Student: The target is small ribosomal subunit protein bS6 from Bacillota: MNKYETMFILKPELEEEAYDTLVERFKGILEGEGAEVTNVNRMGRRKLAYEVKKKFNEGYYVLFNYTGESRATDELERNFRISDDVIRYLFVKEEE

The starting binder is a nanobody: EVQLLESGGGEVQPGGSLRLSCAASGFTSDLLLMSWYRQAPGKQREWVSTIILGVRKLYAESVKGRFTISRDNAKNTLYLQMSSLRAEDTAVYYCATSSSGSRREVSPRDMDYWGQGTLVTVKP

Computed backbone of the complex, before any changes:
Amino acid sequence: MNKYETMFILKPELEEEAYDTLVERFKGILEGEGAEVTNVNRMGRRKLAYEVKKKFNEGYYVLFNYTGESRATDELERNFRISDDVIRYLFVKEEE
Amino acid sequence: EVQLLESGGGEVQPGGSLRLSCAASGFTSDLLLMSWYRQAPGKQREWVSTIILGVRKLYAESVKGRFTISRDNAKNTLYLQMSSLRAEDTAVYYCATSSSGSRREVSPRDMDYWGQGTLVTVKP
Repeated sequence: MNKYETMFILKPELEEEAYDTLVERFKGILEGEGAEVTNVNRMGRRKLAYEVKKKFNEGYYVLFNYTGESRATDELERNFRISDDVIRYLFVKEEE
Repeated sequence: EVQLLESGGGEVQPGGSLRLSCAASGFTSDLLLMSWYRQAPGKQREWVSTIILGVRKLYAESVKGRFTISRDNAKNTLYLQMSSLRAEDTAVYYCATSSSGSRREVSPRDMDYWGQGTLVTVKP
């Protein structure tokens, strides 16, 4: 069991219902791989430090904290990579 | 061409404050994760604090509540505001960042770029 944090950034132009759906789907992916999601924080729209491929200067930031095996992180990352709505993400494995 | 340059170190009495700065230059990609590490004489380099995507702030337990990390995205400059300093905070403080990628650990092995360090001395 490892302690993880992921922050991912969604397209800024989506409607609130789309954000709800995406967050629930990604949380469900982690839970489907046996992870326990301990915190969900929707940080909302924020300016990006850089434009992402000159298409975006804002993004909708979401933070998950969770515990699980590495396969949960692997599956979520796979789903981030194929999603048109995820513009950036980062996983951090936490240490004590 | 790629550089991290720390400044702001110095001597301070116990309970005092210092603000460290780290200017980043020569980078062509977004700095998704920037960190402070420190190394006391004879000890291993230890993690102090990390800022993720300019917004998420993480701290080592030993500095939580006393240190604040922040980043000025326009200046590409990382800060560490240190307060309530103690003798055990004496160390060379390093700014670090990693190349782009999707996974990180808060450990020196994941850092690709390091500054030269700035010395913080807290008098006994």

Where do they meet?

Tutor: The binder's CDR2 covers a sheet around target M7, CDR1 reaches target Y50 and R88, and CDR3 pairs with the target strand at F91 and K93, beside a helix bearing D74 and E77. Numbering is sequential along each chain, without an antibody scheme. Every structure and outcome here is computed rather than measured.

Student: What happens with L to K at position 58 and R to V at position 104?

Tutor: This variant scores above the start and becomes the reference, on which further substitutions are made. Binder L58 only grazes target E5, whereas lysine forms salt bridges with target E5 and E94. Binder V104 loses arginine's packing on target L90 but keeps the backbone hydrogen bonds. The new charge pairs plausibly help, though neither substitution is isolated.

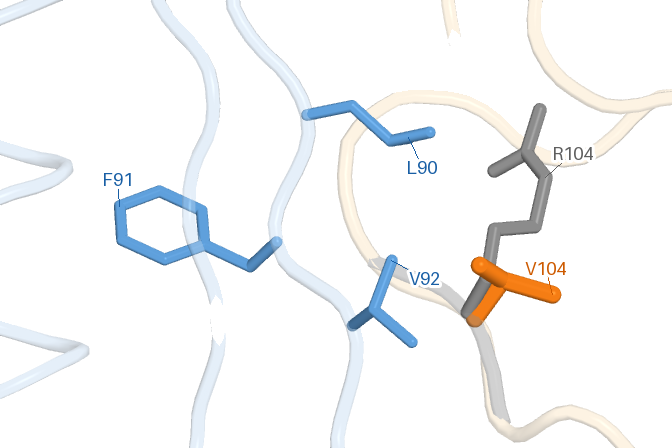
R to V at position 104, with the old side chain gray, the new one orange, and target L90, F91 and V92 blue. The close-ups each come from a single predicted structure, whose polar contacts are dashed; the text counts only contacts that most of the models share.

Student: And T to I at position 28 with L to Y at position 53?

Tutor: It scores level with the reference, which stays. Binder I28 gains contact with target E51, while tyrosine adds packing on target Y61 and L90 and a hydrogen bond to the target Y89 backbone. These extra contacts bring no evident benefit.

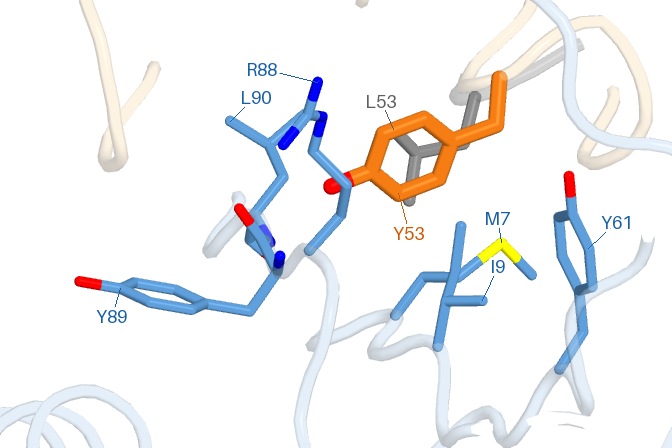
L to Y at position 53, among target M7, I9, Y61 and Y89.

Student: What about L to F at position 33 and R to M at position 56?

Tutor: That variant is predicted to bind worse. Either residue at position 33 rests against target L90. Methionine preserves packing on target M7 and L63 but cannot replace arginine's salt bridge to target E5, a possible cause of the decline.

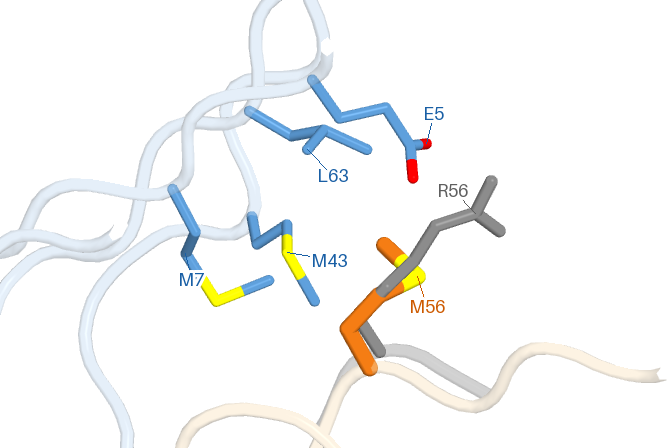
R to M at position 56, near target E5, M7 and L63.

Student: R to L at position 103, with V to R at position 104?

Tutor: It scores below the reference. Binder R104 takes over the salt bridges to target D74 and E77, and binder L103 pairs with the target F91 backbone, while positions 102 and 104 lose their backbone bonds. The loop seems to slip by one residue, sacrificing strand pairing.

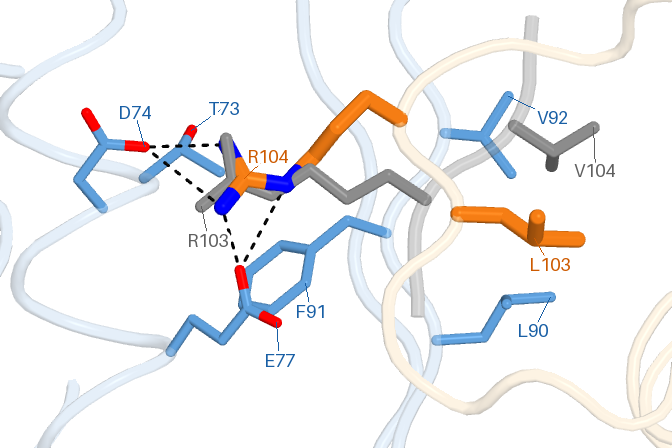
R to L at position 103 and V to R at position 104, with target D74, E77 and F91.

Student: How about D to F at position 30 and E to Q at position 105?

Tutor: Predicted binding is about unchanged, so neither is kept. Phenylalanine gives up the salt bridge to target R88 and lies against target A49 and Y50. Glutamine settles against target K93, which glutamate only brushes. Gains and losses may cancel.

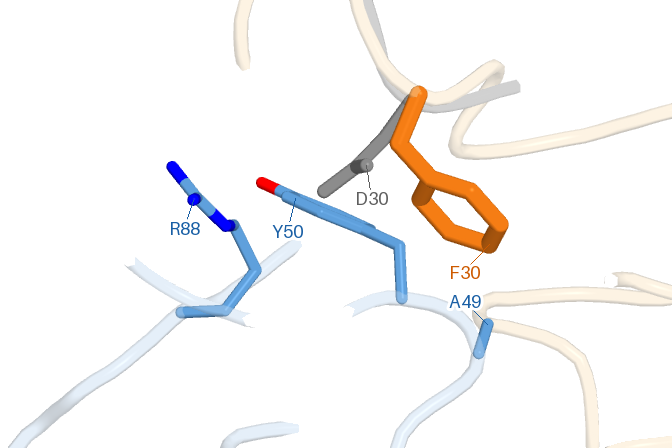
D to F at position 30, beside target A49, Y50 and R88.

Student: R to Y at position 56, plus S to N at position 102?

Tutor: This scores about the same, and the reference stands. Tyrosine keeps the packing on target M7 and L63 and replaces the salt bridge to target E5 with a hydrogen bond, suggesting that a neutral polar partner can suffice. Asparagine trades serine's hydrogen bond to target E77 for one to target Y89.

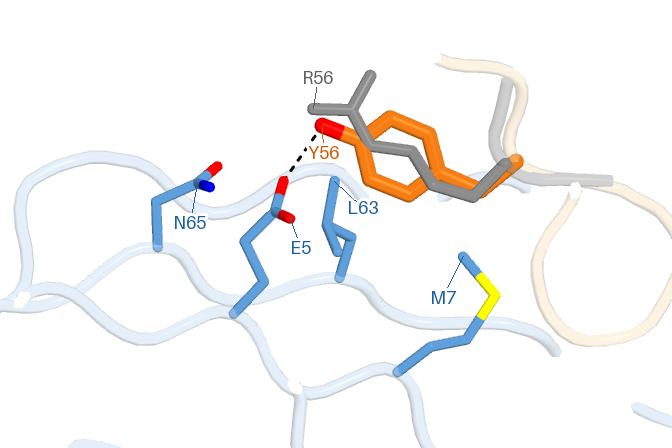
R to Y at position 56, with target E5, M7, L63 and N65.

Student: What of V to K at position 55 and R to H at position 103?

Tutor: The variant scores far below the reference. No reliable binding arrangement emerges, so its contacts are unknown. Binder V55 normally sits among target M7, M43 and Y61, where burying a charge could be costly, and histidine is a poor replacement for arginine's positive charge.

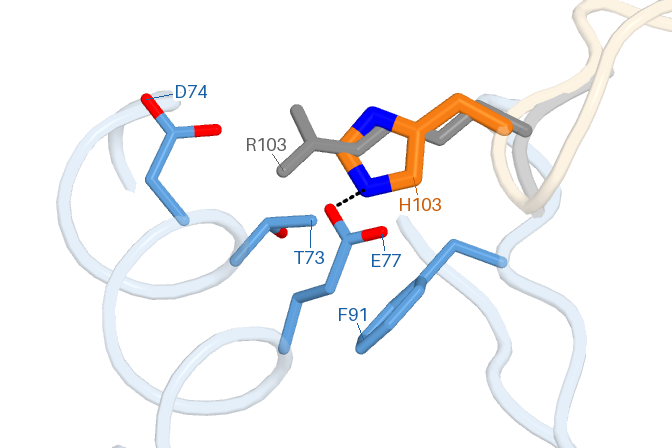
R to H at position 103, with target T73, D74, E77 and F91.

Student: R to N at position 103 and M to P at position 111?

Tutor: Together they are predicted to bind worse. Arginine lies against target T73, D74 and F91 and bridges to the helix's acids, while asparagine holds no stable contact. Binder S102 also loses its hydrogen bonds. Position 111 has no lasting target contact either way, although proline might reshape the loop.

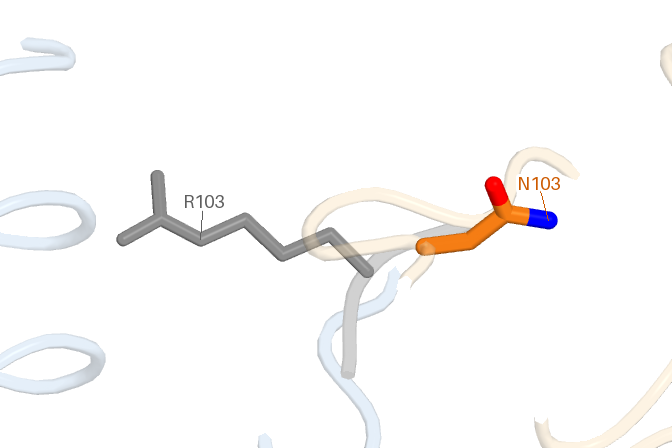
R to N at position 103, with the old binder laid onto the new pose and no target residue close enough to draw.

Student: And R to P at position 103 with V to R at position 104?

Tutor: This scores below the reference. Proline takes a backbone bond to target F91, and binder R104 again turns to target D74 and E77, abandoning its strand pairing. Recovering those salt bridges apparently does not compensate for the shifted loop.

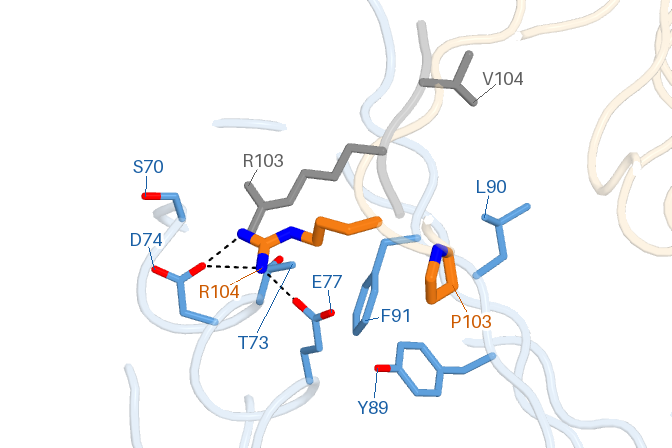
R to P at position 103 and V to R at position 104, near target D74, E77 and F91, with the old binder laid onto the new pose.

Student: What does R to I at position 103 do alone?

Tutor: It scores on a par with the reference and is not adopted. Isoleucine loses both salt bridges yet still presses against target T73 and F91. The charge therefore looks dispensable when that packing survives.

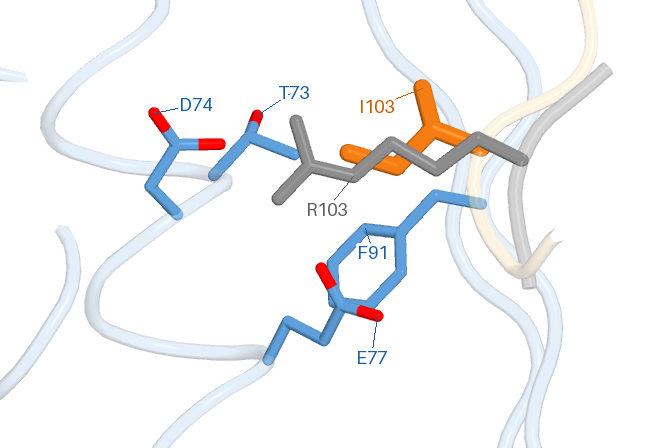
R to I at position 103, beside target T73, D74, E77 and F91.

Student: And R to S at position 103?

Tutor: That variant is predicted to bind worse. Serine hydrogen-bonds to target E77 but loses the packing on target T73 and F91, and binder V104 loses its backbone bond to target K93. Compared with isoleucine, serine probably lacks the bulk to seat the loop.

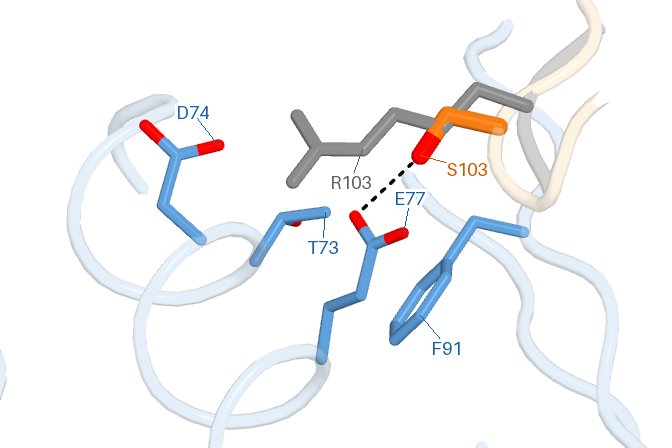
R to S at position 103, beside target T73, D74, E77 and F91.

Student: S to V at position 102, with S to K at position 107?

Tutor: The pair scores much like the reference, which remains. Valine drops the hydrogen bond to target E77 but retains packing on target Y89 and backbone pairing with target F91, so serine's hydroxyl appears optional. Position 107 only skims target E95 either way.

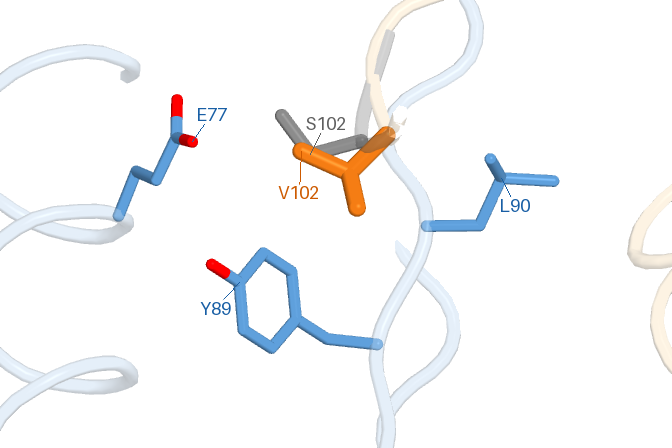
S to V at position 102, near target E77, Y89 and L90.

Student: What about L to F at position 32 and G to F at position 101?

Tutor: Predicted binding hardly moves, and neither carries forward. Binder F32 meets target R88 and L90 as leucine does, while binder F101 stays peripheral. The larger rings find little new to grip.

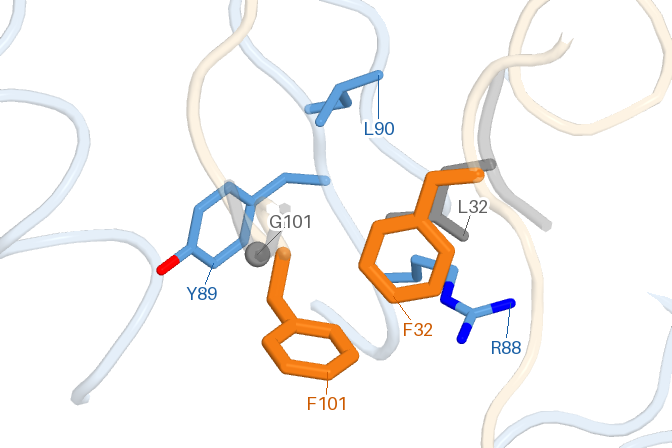
L to F at position 32 and G to F at position 101, with target R88, Y89 and L90.

Student: L to M at position 53?

Tutor: This variant is predicted to bind better and becomes the reference. Methionine keeps leucine's contacts with target M7, I9 and R88 and extends to target Y89 and L90. Binder E105 also gains a salt bridge to target K93. Since the tyrosine variant adds contacts without improving, methionine's flexible fit may matter more than reach alone.

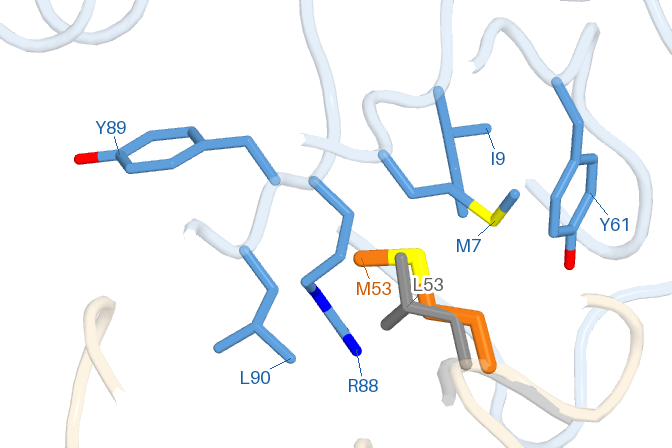
L to M at position 53, among target M7, I9, R88, Y89 and L90.

Student: D to W at position 30, together with M to V at position 53?

Tutor: It scores far below the new reference. Tryptophan spreads onto target I9, L48 and A49 but forfeits the salt bridge to target R88. The shorter valine reaches only target M7 and Y61. An underfilled patch is a plausible cause, though the bulky tryptophan may contribute.

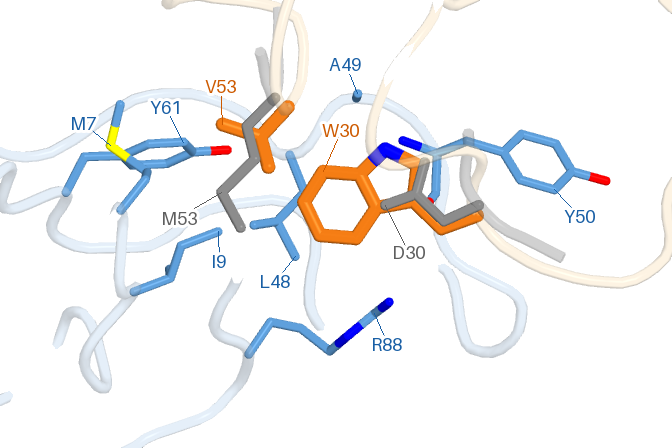
D to W at position 30 and M to V at position 53, with target M7, I9, Y50, Y61 and R88.

Student: How about V to H at position 104 and E to V at position 105?

Tutor: The variant scores above the reference and replaces it. Histidine keeps both backbone bonds and the packing on target L90, though not on target V92. Binder V105 gives up the salt bridge to target K93 but rests against target E95, where glutamate puts two negative charges close together. Relieving that repulsion may help, but the credit cannot be divided.

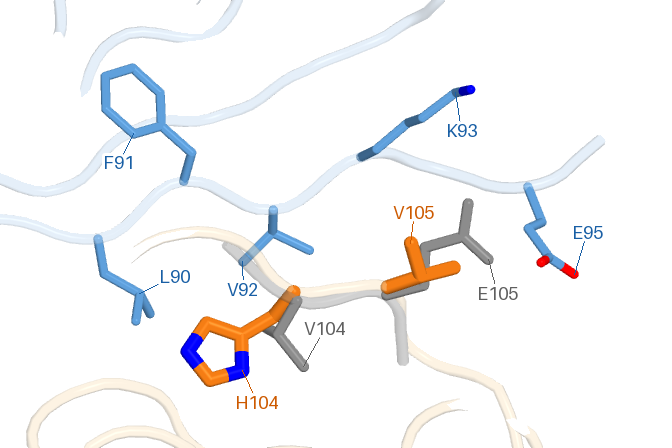
V to H at position 104 and E to V at position 105, along target L90, F91, K93 and E95.

Student: And V to K at position 55 with R to S at position 103?

Tutor: It is predicted to bind far worse. No dependable pose is available to explain why. Serine alone is already unfavorable in an earlier variant, and lysine presumably adds the cost of a charge in the nonpolar patch that binder V55 occupies.

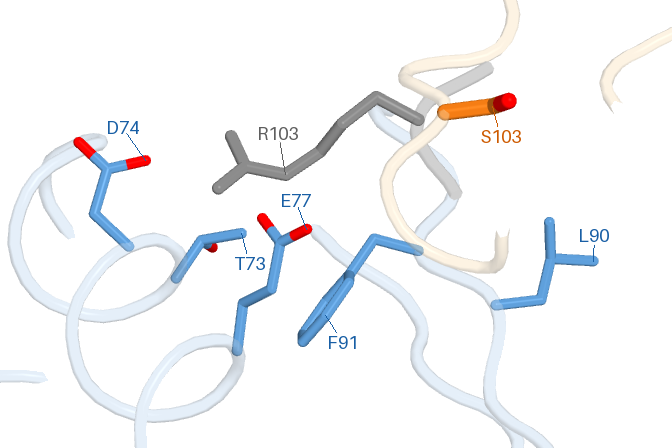
R to S at position 103, with target T73, D74, E77, L90 and F91.

Student: Which design is best overall?

Tutor: The one carrying K58, M53, H104 and V105: EVQLLESGGGEVQPGGSLRLSCAASGFTSDLLLMSWYRQAPGKQREWVSTIIMGVRKKYAESVKGRFTISRDNAKNTLYLQMSSLRAEDTAVYYCATSSSGSRHVVSPRDMDYWGQGTLVTVKP

It scores far above the start, with moderate confidence in its predicted interface.

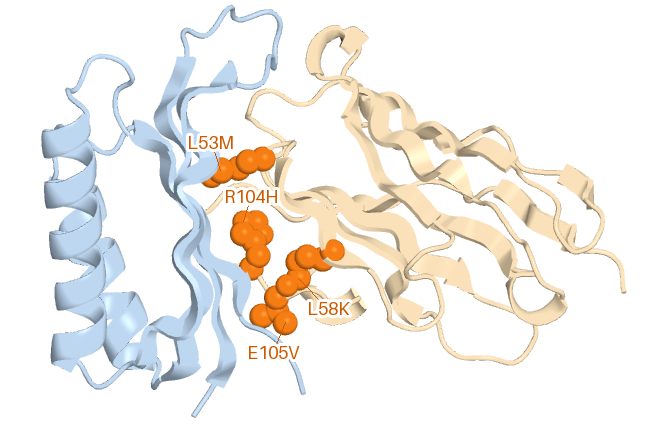
The whole final complex, with the target pale blue, the binder pale orange, and side chains that differ from the start as orange spheres.

Student: So what does this target want from a binder?

Tutor: The predictions favor nonpolar side chains over the sheet around target M7: flexible methionine at binder position 53 and valine at 55. At the acidic edge, they favor lysine at binder position 58 and a partner for target E5 at binder position 56, either arginine or tyrosine.

In CDR3, they favor backbone pairing through positions 102 and 104, with arginine or isoleucine between them covering target T73 and F91. Binder H104 with an uncharged V105 suits the stretch leading to target E95.

They disfavor small polar residues at binder position 103 and combinations that shift the strand pairing. Lysine at binder position 55, and binder W30 combined with V53, also look best avoided, though that evidence comes only from paired substitutions.